# A minibinder against a papain-family peptidase domain

A leucine on a helical stretch of the target is the landmark of this site, with nonpolar side chains from the starting minibinder gathered around it. The target is a peptidase C1A papain C-terminal domain-containing protein from Characoidei. All structures and binding outcomes here are computed predictions, with no experimental measurement behind them.

Target sequence: MEGKCRFNKEKVYATCRDVKVLNRIIYKEKTLREAVAIEGPISADIDVSRITFRLYDSGVYDDPFCSSSSLNHAVLVVGYDVTVNGQKYWLVKNSWGVAWGEKGYIKMARNKNMCGIASNAVYPVV

Starting binder sequence: MTLDEIRAIFRAAPTINYERALERLPAYREEMRRQVYPDRSPEQREAIERFFDQNSQVLAELAA

The binder has 64 residues and three helices, with a loop joining the first two. Its Phe10, Ile16, Ala21 and Leu25 surround the landmark, target Leu55, while its Phe10, Phe51 and Asn55 meet target Ile51. Binder Thr15 runs alongside the target's loop from Tyr56 to Val60. Each variant carries one mutation in the binder and is compared with the parent, the best design so far.

## The binder's loop and the surrounding helices

Following A12R, the complex is predicted to show impaired binding. Neither Ala12, in helix 1, nor the arginine replacing it keeps a steady hold on the target. The new charge finds no lasting partner, but the contacts do not explain why it does harm.

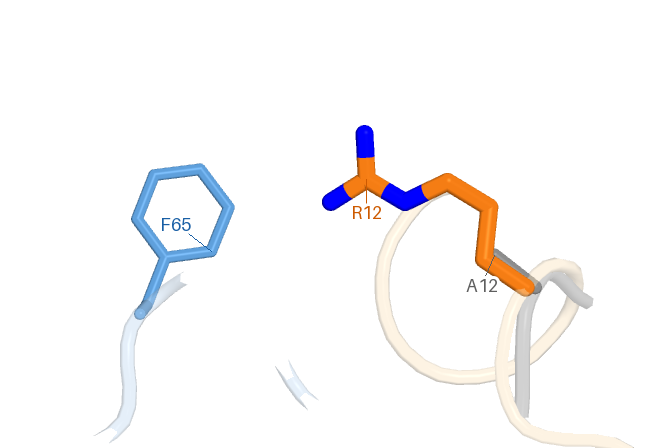
A12R near target Phe65, with the old side chain in gray, the new one in orange and target residues in blue. The close-ups each come from a single predicted structure, whose polar contacts are dashed; some don't hold up in repeat predictions, and the text doesn't count them.

The predicted binding outlook for I16Y is strongly negative. In the parent, loop residue Ile16 rests on target Thr52 and Leu55, whereas the tyrosine variant has no reliable modelled pose. A long aromatic side chain may be hard to accommodate in these surroundings.

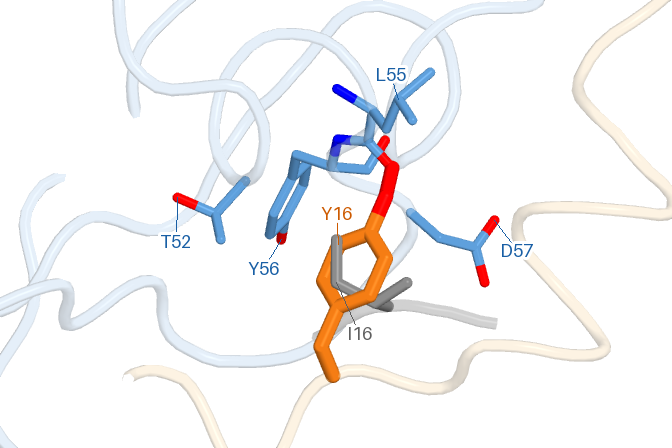
I16Y with target Thr52, Leu55, Tyr56 and Asp57.

With E31N, the complex is expected to hold about as well as before. Glu31 in helix 2 forms a salt bridge with target Arg54, and the shorter, neutral asparagine makes no steady contact. The bridge appears dispensable, as exposed ion pairs often are because water competes for both charges. A tie leaves the parent unchanged.

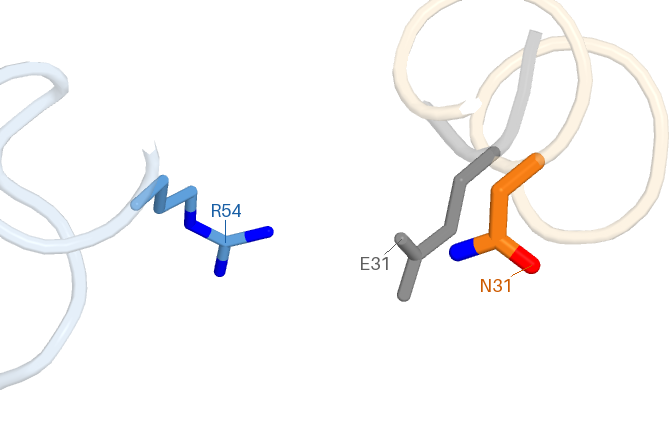
E31N with target Arg54.

Against the parent, I9D likely loses on binding by a wide margin. Ile9 in helix 1 only grazes target Arg50 and Thr52, yet with aspartate the binder cannot be placed with confidence. Such a light contact hardly accounts for the loss. Aspartate is a poor helix former and costly to bury, so it may disturb the binder's own fold.

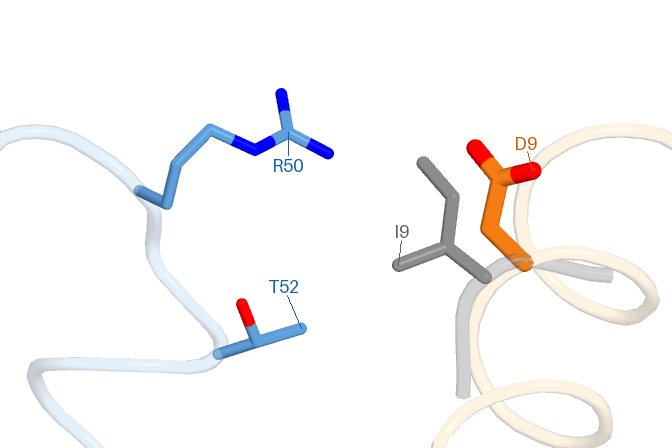
I9D laid onto the parent's pose, with target Arg50 and Thr52.

Following L59Y, modelled binding is severely impaired. Leu59 in helix 3 just brushes target Leu55, and the variant finds no convincing docked arrangement. The larger ring could crowd the neighboring binder side chains, although the contacts do not establish a cause.

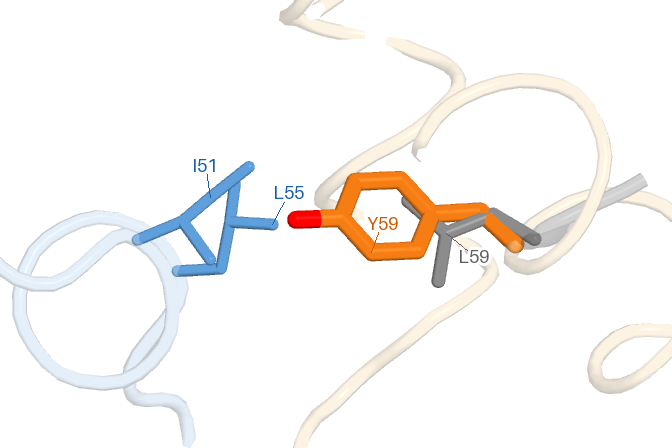
L59Y laid onto the parent's pose, with target Ile51 and Leu55.

## The loop and helix 1, from target Ile51 to Val60

For T15L, the computed outlook is very poor. Thr15 lies against target Tyr56, Ser58, Gly59 and Val60, and its backbone hydrogen-bonds to the backbones of target Asp57 and Ser58. Leucine leaves the pose uncertain. Backbone pairing requires a close approach, which a small, beta-branched threonine may allow more readily than a bulkier residue lacking its hydroxyl.

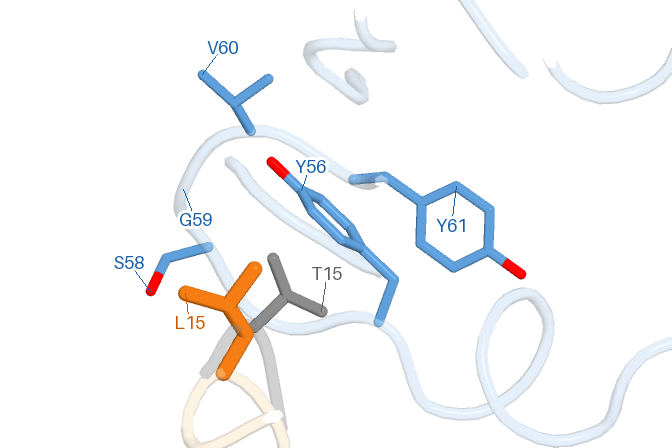
T15L with target Tyr56, Ser58, Gly59, Val60 and Tyr61.

Owing to F10W, the complex is predicted to weaken sharply. Phe10 reaches from helix 1 to target Ile51 and Leu55, but no dependable pose emerges with tryptophan. Both residues are aromatic, so the width of the fused rings is a plausible obstacle.

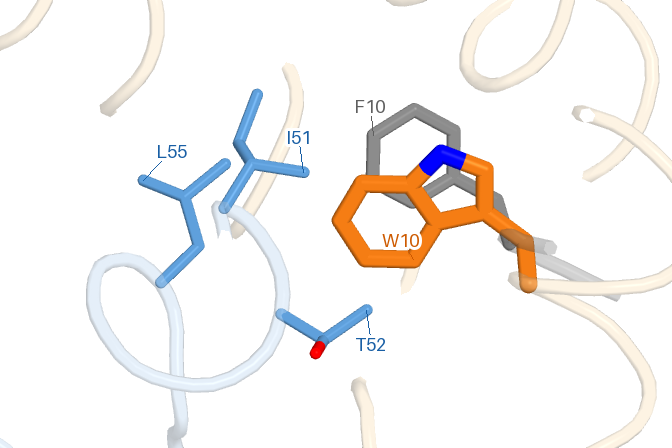
F10W with target Ile51, Thr52 and Leu55.

Against the parent, F10Y likely wins on binding. Tyr10 sits on target Ile51 and Leu55 just as phenylalanine does. It preserves the single ring that seems to fit here and adds a hydroxyl, though no new hydrogen bond to the target appears to explain the gain. F10Y is carried forward in the new parent.

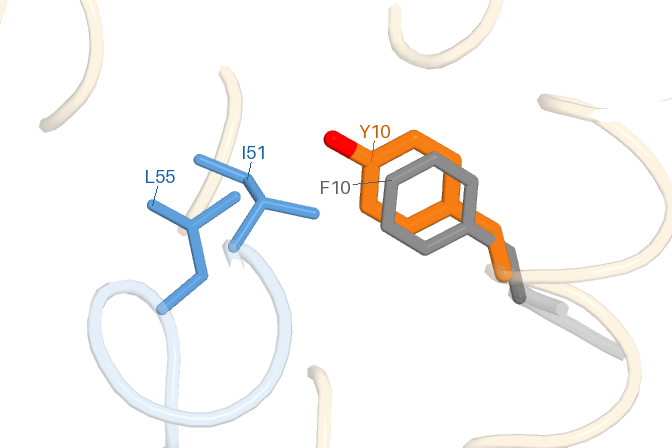
F10Y with target Ile51 and Leu55.

Following I16E, predicted binding falls steeply. The isoleucine's packing against target Thr52 and Leu55 gives way to an unresolved pose. Glutamate would bring a charge to a largely nonpolar contact, probably paying to shed water without gaining a partner.

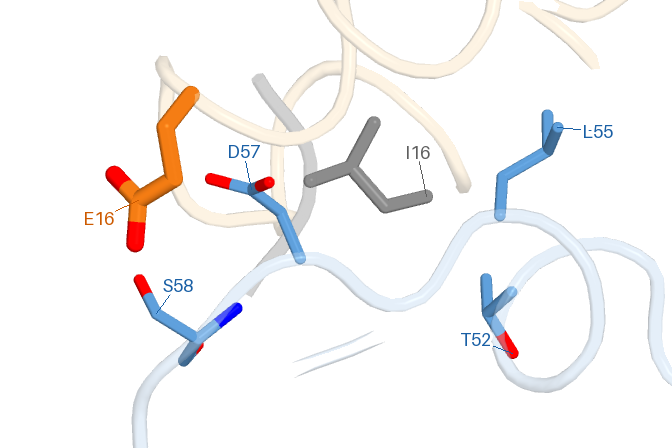
I16E laid onto the parent's pose, with target Thr52, Leu55, Asp57 and Ser58.

## Around target Ile51 and the neighboring loop

The modelled outlook for F51I is strongly negative. Binder Phe51, in helix 3, leans on target Ile51, and the isoleucine variant does not dock convincingly. Keeping the position hydrophobic is not enough, which suggests that the ring's reach and flat face matter, either at the interface or within the binder.

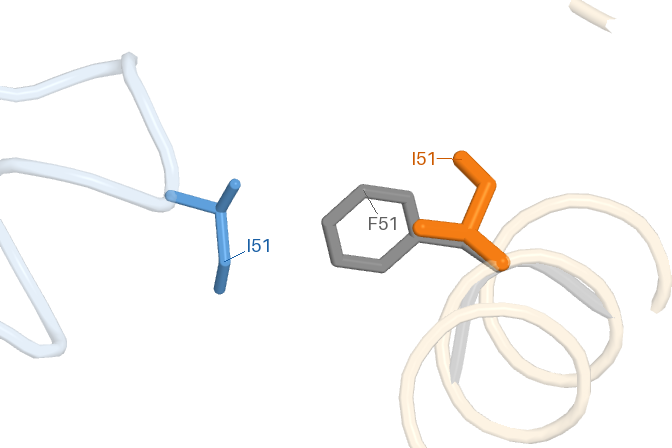
Binder mutation F51I laid onto the parent's pose, with target Ile51.

Owing to T15R, the computed complex weakens greatly. Threonine's close fit along the target's loop is replaced by no trustworthy arrangement. Arginine offers hydrogen-bond donors, but like leucine it may be too large where the two backbones meet.

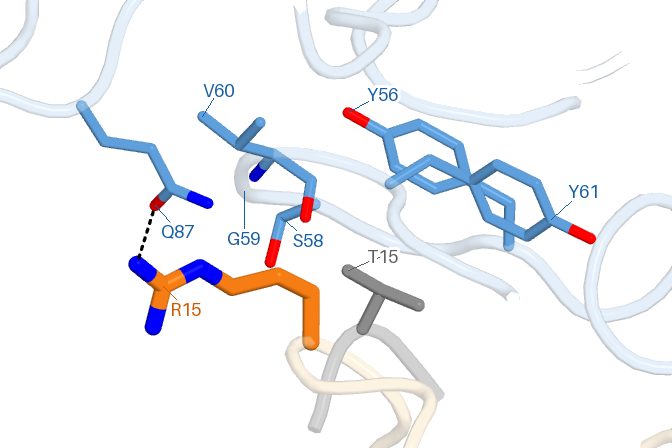
T15R with target Tyr56, Ser58, Gly59, Val60, Tyr61 and Gln87.

Against the parent, I9L likely ties on binding. Ile9 only skims target Arg50, Ile51 and Thr52, whereas Leu9 settles onto Thr52, and binder Asn55 picks up contact with target Ile51. These added contacts bring no clear advantage. Position 9 seems to accept another aliphatic shape far more readily than aspartate, and the parent keeps Ile9.

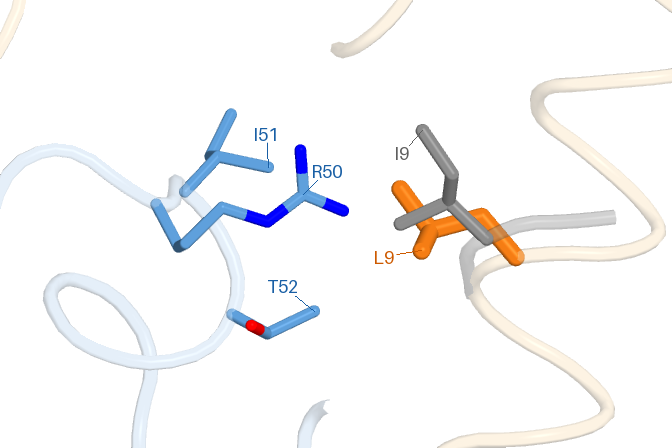
I9L with target Arg50, Ile51 and Thr52.

Following N55V, the complex is expected to show much poorer binding. Binder Asn55 in helix 3 has only a glancing contact with target Ile51 in this parent. Valine might seem a natural partner for isoleucine, yet the variant's placement is unreliable. The contacts give no reason, though branching close to the backbone can be awkward in a helix.

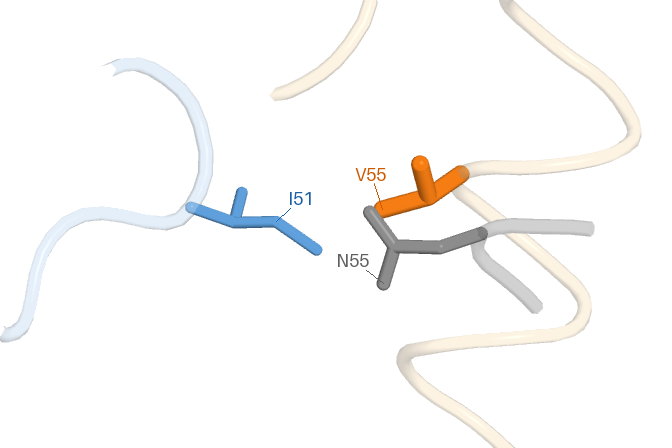
Binder mutation N55V with target Ile51.

## From target Thr52 to the rim of the site

The predicted outlook for I16Y, now made alongside Tyr10, is positive. Where Ile16 touches target Thr52 and Leu55, Tyr16 lies against Thr52, Tyr56 and Tyr61 and hydrogen-bonds to the backbone of Thr52. Tyrosine suits such a spot because it combines a broad packing surface with a polar tip.

The rest of the interface shifts too. Binder Ile9 gains target Phe65, binder Ala13 gains target Asp62, and binder Tyr10 trades target Leu55 for Thr52. Binder Thr15 loses its packing on target Tyr56 and its backbone bond to target Asp57.

This same mutation fares very badly with Phe10, so its predicted benefit depends on the residue at position 10. Perhaps Tyr10 favors an arrangement that has room for the second ring. The parent now carries F10Y and I16Y.

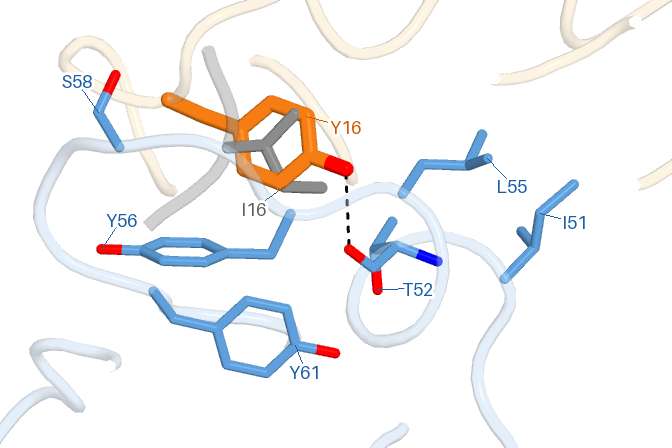
I16Y with the old binder laid onto the new pose, showing target Ile51, Thr52, Leu55, Tyr56, Ser58 and Tyr61.

Owing to T15E, the complex is predicted to become far weaker. In this parent, Thr15 hydrogen-bonds to the backbone of target Val60, and with glutamate no credible pose is found. Nonpolar, positive and negative replacements have all fared badly, which points to threonine's compact shape and hydroxyl as the likely requirement.

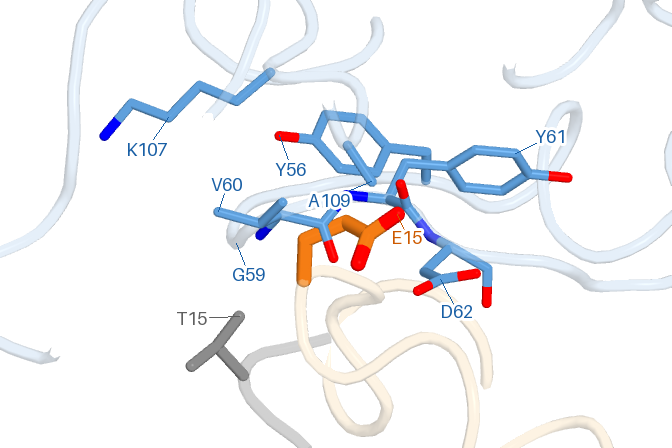
T15E laid onto the parent's pose, with target Tyr56, Gly59, Val60, Tyr61 and Asp62.

Against the parent, I9V likely comes out even on binding. Val9 keeps the isoleucine's contact with target Phe65, which binder Met1 now also reaches. As with leucine, the exact aliphatic shape seems to matter little. Ile9 stays.

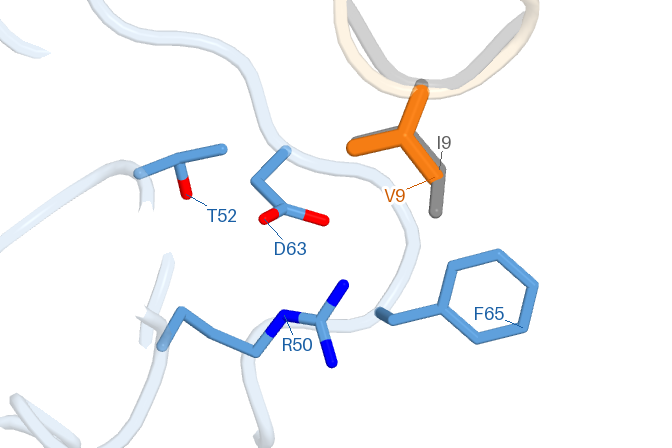
I9V with target Arg50, Thr52, Asp63 and Phe65.

Following F51E, modelled binding is much impaired. Binder Glu51 still touches target Ile51, as the phenylalanine does, and adds a salt bridge to target Arg50. Binder Met1 gains target Arg50 and Phe65, and binder Glu5 also reaches Phe65.

The binder's loop, however, loses contacts: Ala13 with target Asp62, Tyr16 with target Tyr61, and the Thr15 hydrogen bond to target Val60. Together with F51I, this suggests that the ring helps seat the whole binder, a role that a new ion pair does not fill.

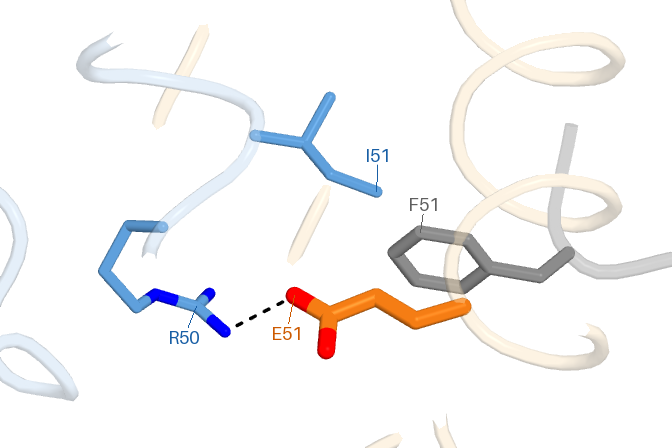
Binder mutation F51E with target Arg50 and Ile51.

For Y16K, the computed binding outlook is strongly negative. Tyr16 supplies a hydrogen bond to target Thr52 and ring packing against target Tyr56 and Tyr61, while the lysine variant has no well-defined pose. Lysine can donate hydrogen bonds but lacks the ring and, like glutamate, would probably bury a charge.

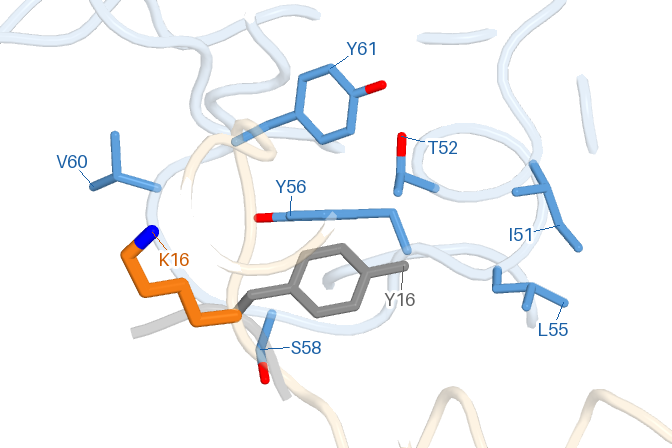
Y16K laid onto the parent's pose, with target Thr52, Leu55, Tyr56, Val60 and Tyr61.

Owing to A13M, the complex is predicted to strengthen. Ala13, in the binder's loop, touches only target Asp62. Methionine keeps that contact and extends to target Thr52, Tyr61 and Asp63. Its flexible, unbranched side chain plausibly follows a surface that alanine is too short to cover. A13M is carried forward.

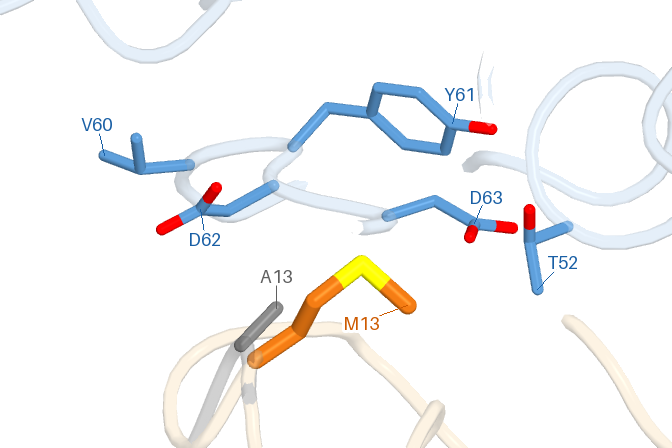
A13M with target Thr52, Val60, Tyr61, Asp62 and Asp63.

## The interface as a whole

The best design combines F10Y, A13M and I16Y. It is predicted to bind far better than the starting design, and its interface is modelled with confidence.

Final binder sequence: MTLDEIRAIYRAMPTYNYERALERLPAYREEMRRQVYPDRSPEQREAIERFFDQNSQVLAELAA

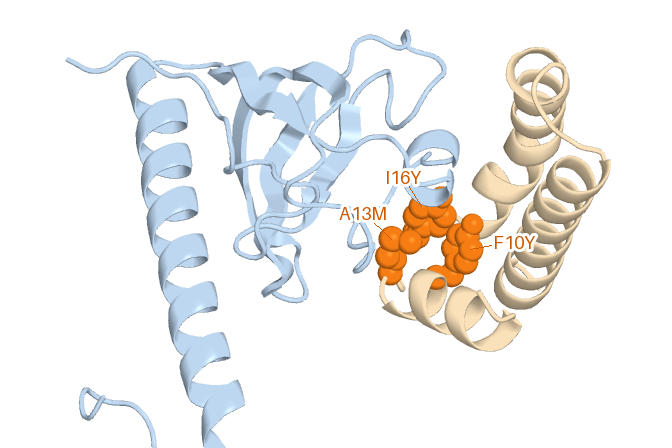
The whole final complex, with the target in pale blue, the binder in pale orange and the side chains that differ from the start as orange spheres.

The predictions favor a binder that covers target Thr52 and Tyr61 with uncharged side chains of the right shape. That means tyrosine at binder position 10, tyrosine at 16 provided Tyr10 is present, and methionine at 13. Between the last two, they favor keeping Thr15, which hydrogen-bonds to the backbone of target Val60.

Target Ile51 and Leu55 form a hydrophobic patch covered by binder Ala21, Leu25, Tyr28, Phe51 and Phe52, and the predictions favor retaining the ring at 51 along with nearby Asn55 and Leu59. Binder Asn17 hydrogen-bonds to target Asp57 and Ser58, and binder Arg20 and Arg24 form salt bridges with Asp57, although these polar contacts are untested by mutation. Binder position 9 accepts isoleucine, leucine or valine, and the Glu31 salt bridge appears optional.

The predictions disfavor longer side chains at binder position 15, tryptophan at 10, arginine at 12, and the charged replacements tried at 9, 16 and 51. Above all, they favor close packing that preserves the loop's contacts with the target, with each mutation judged alongside its current neighbors.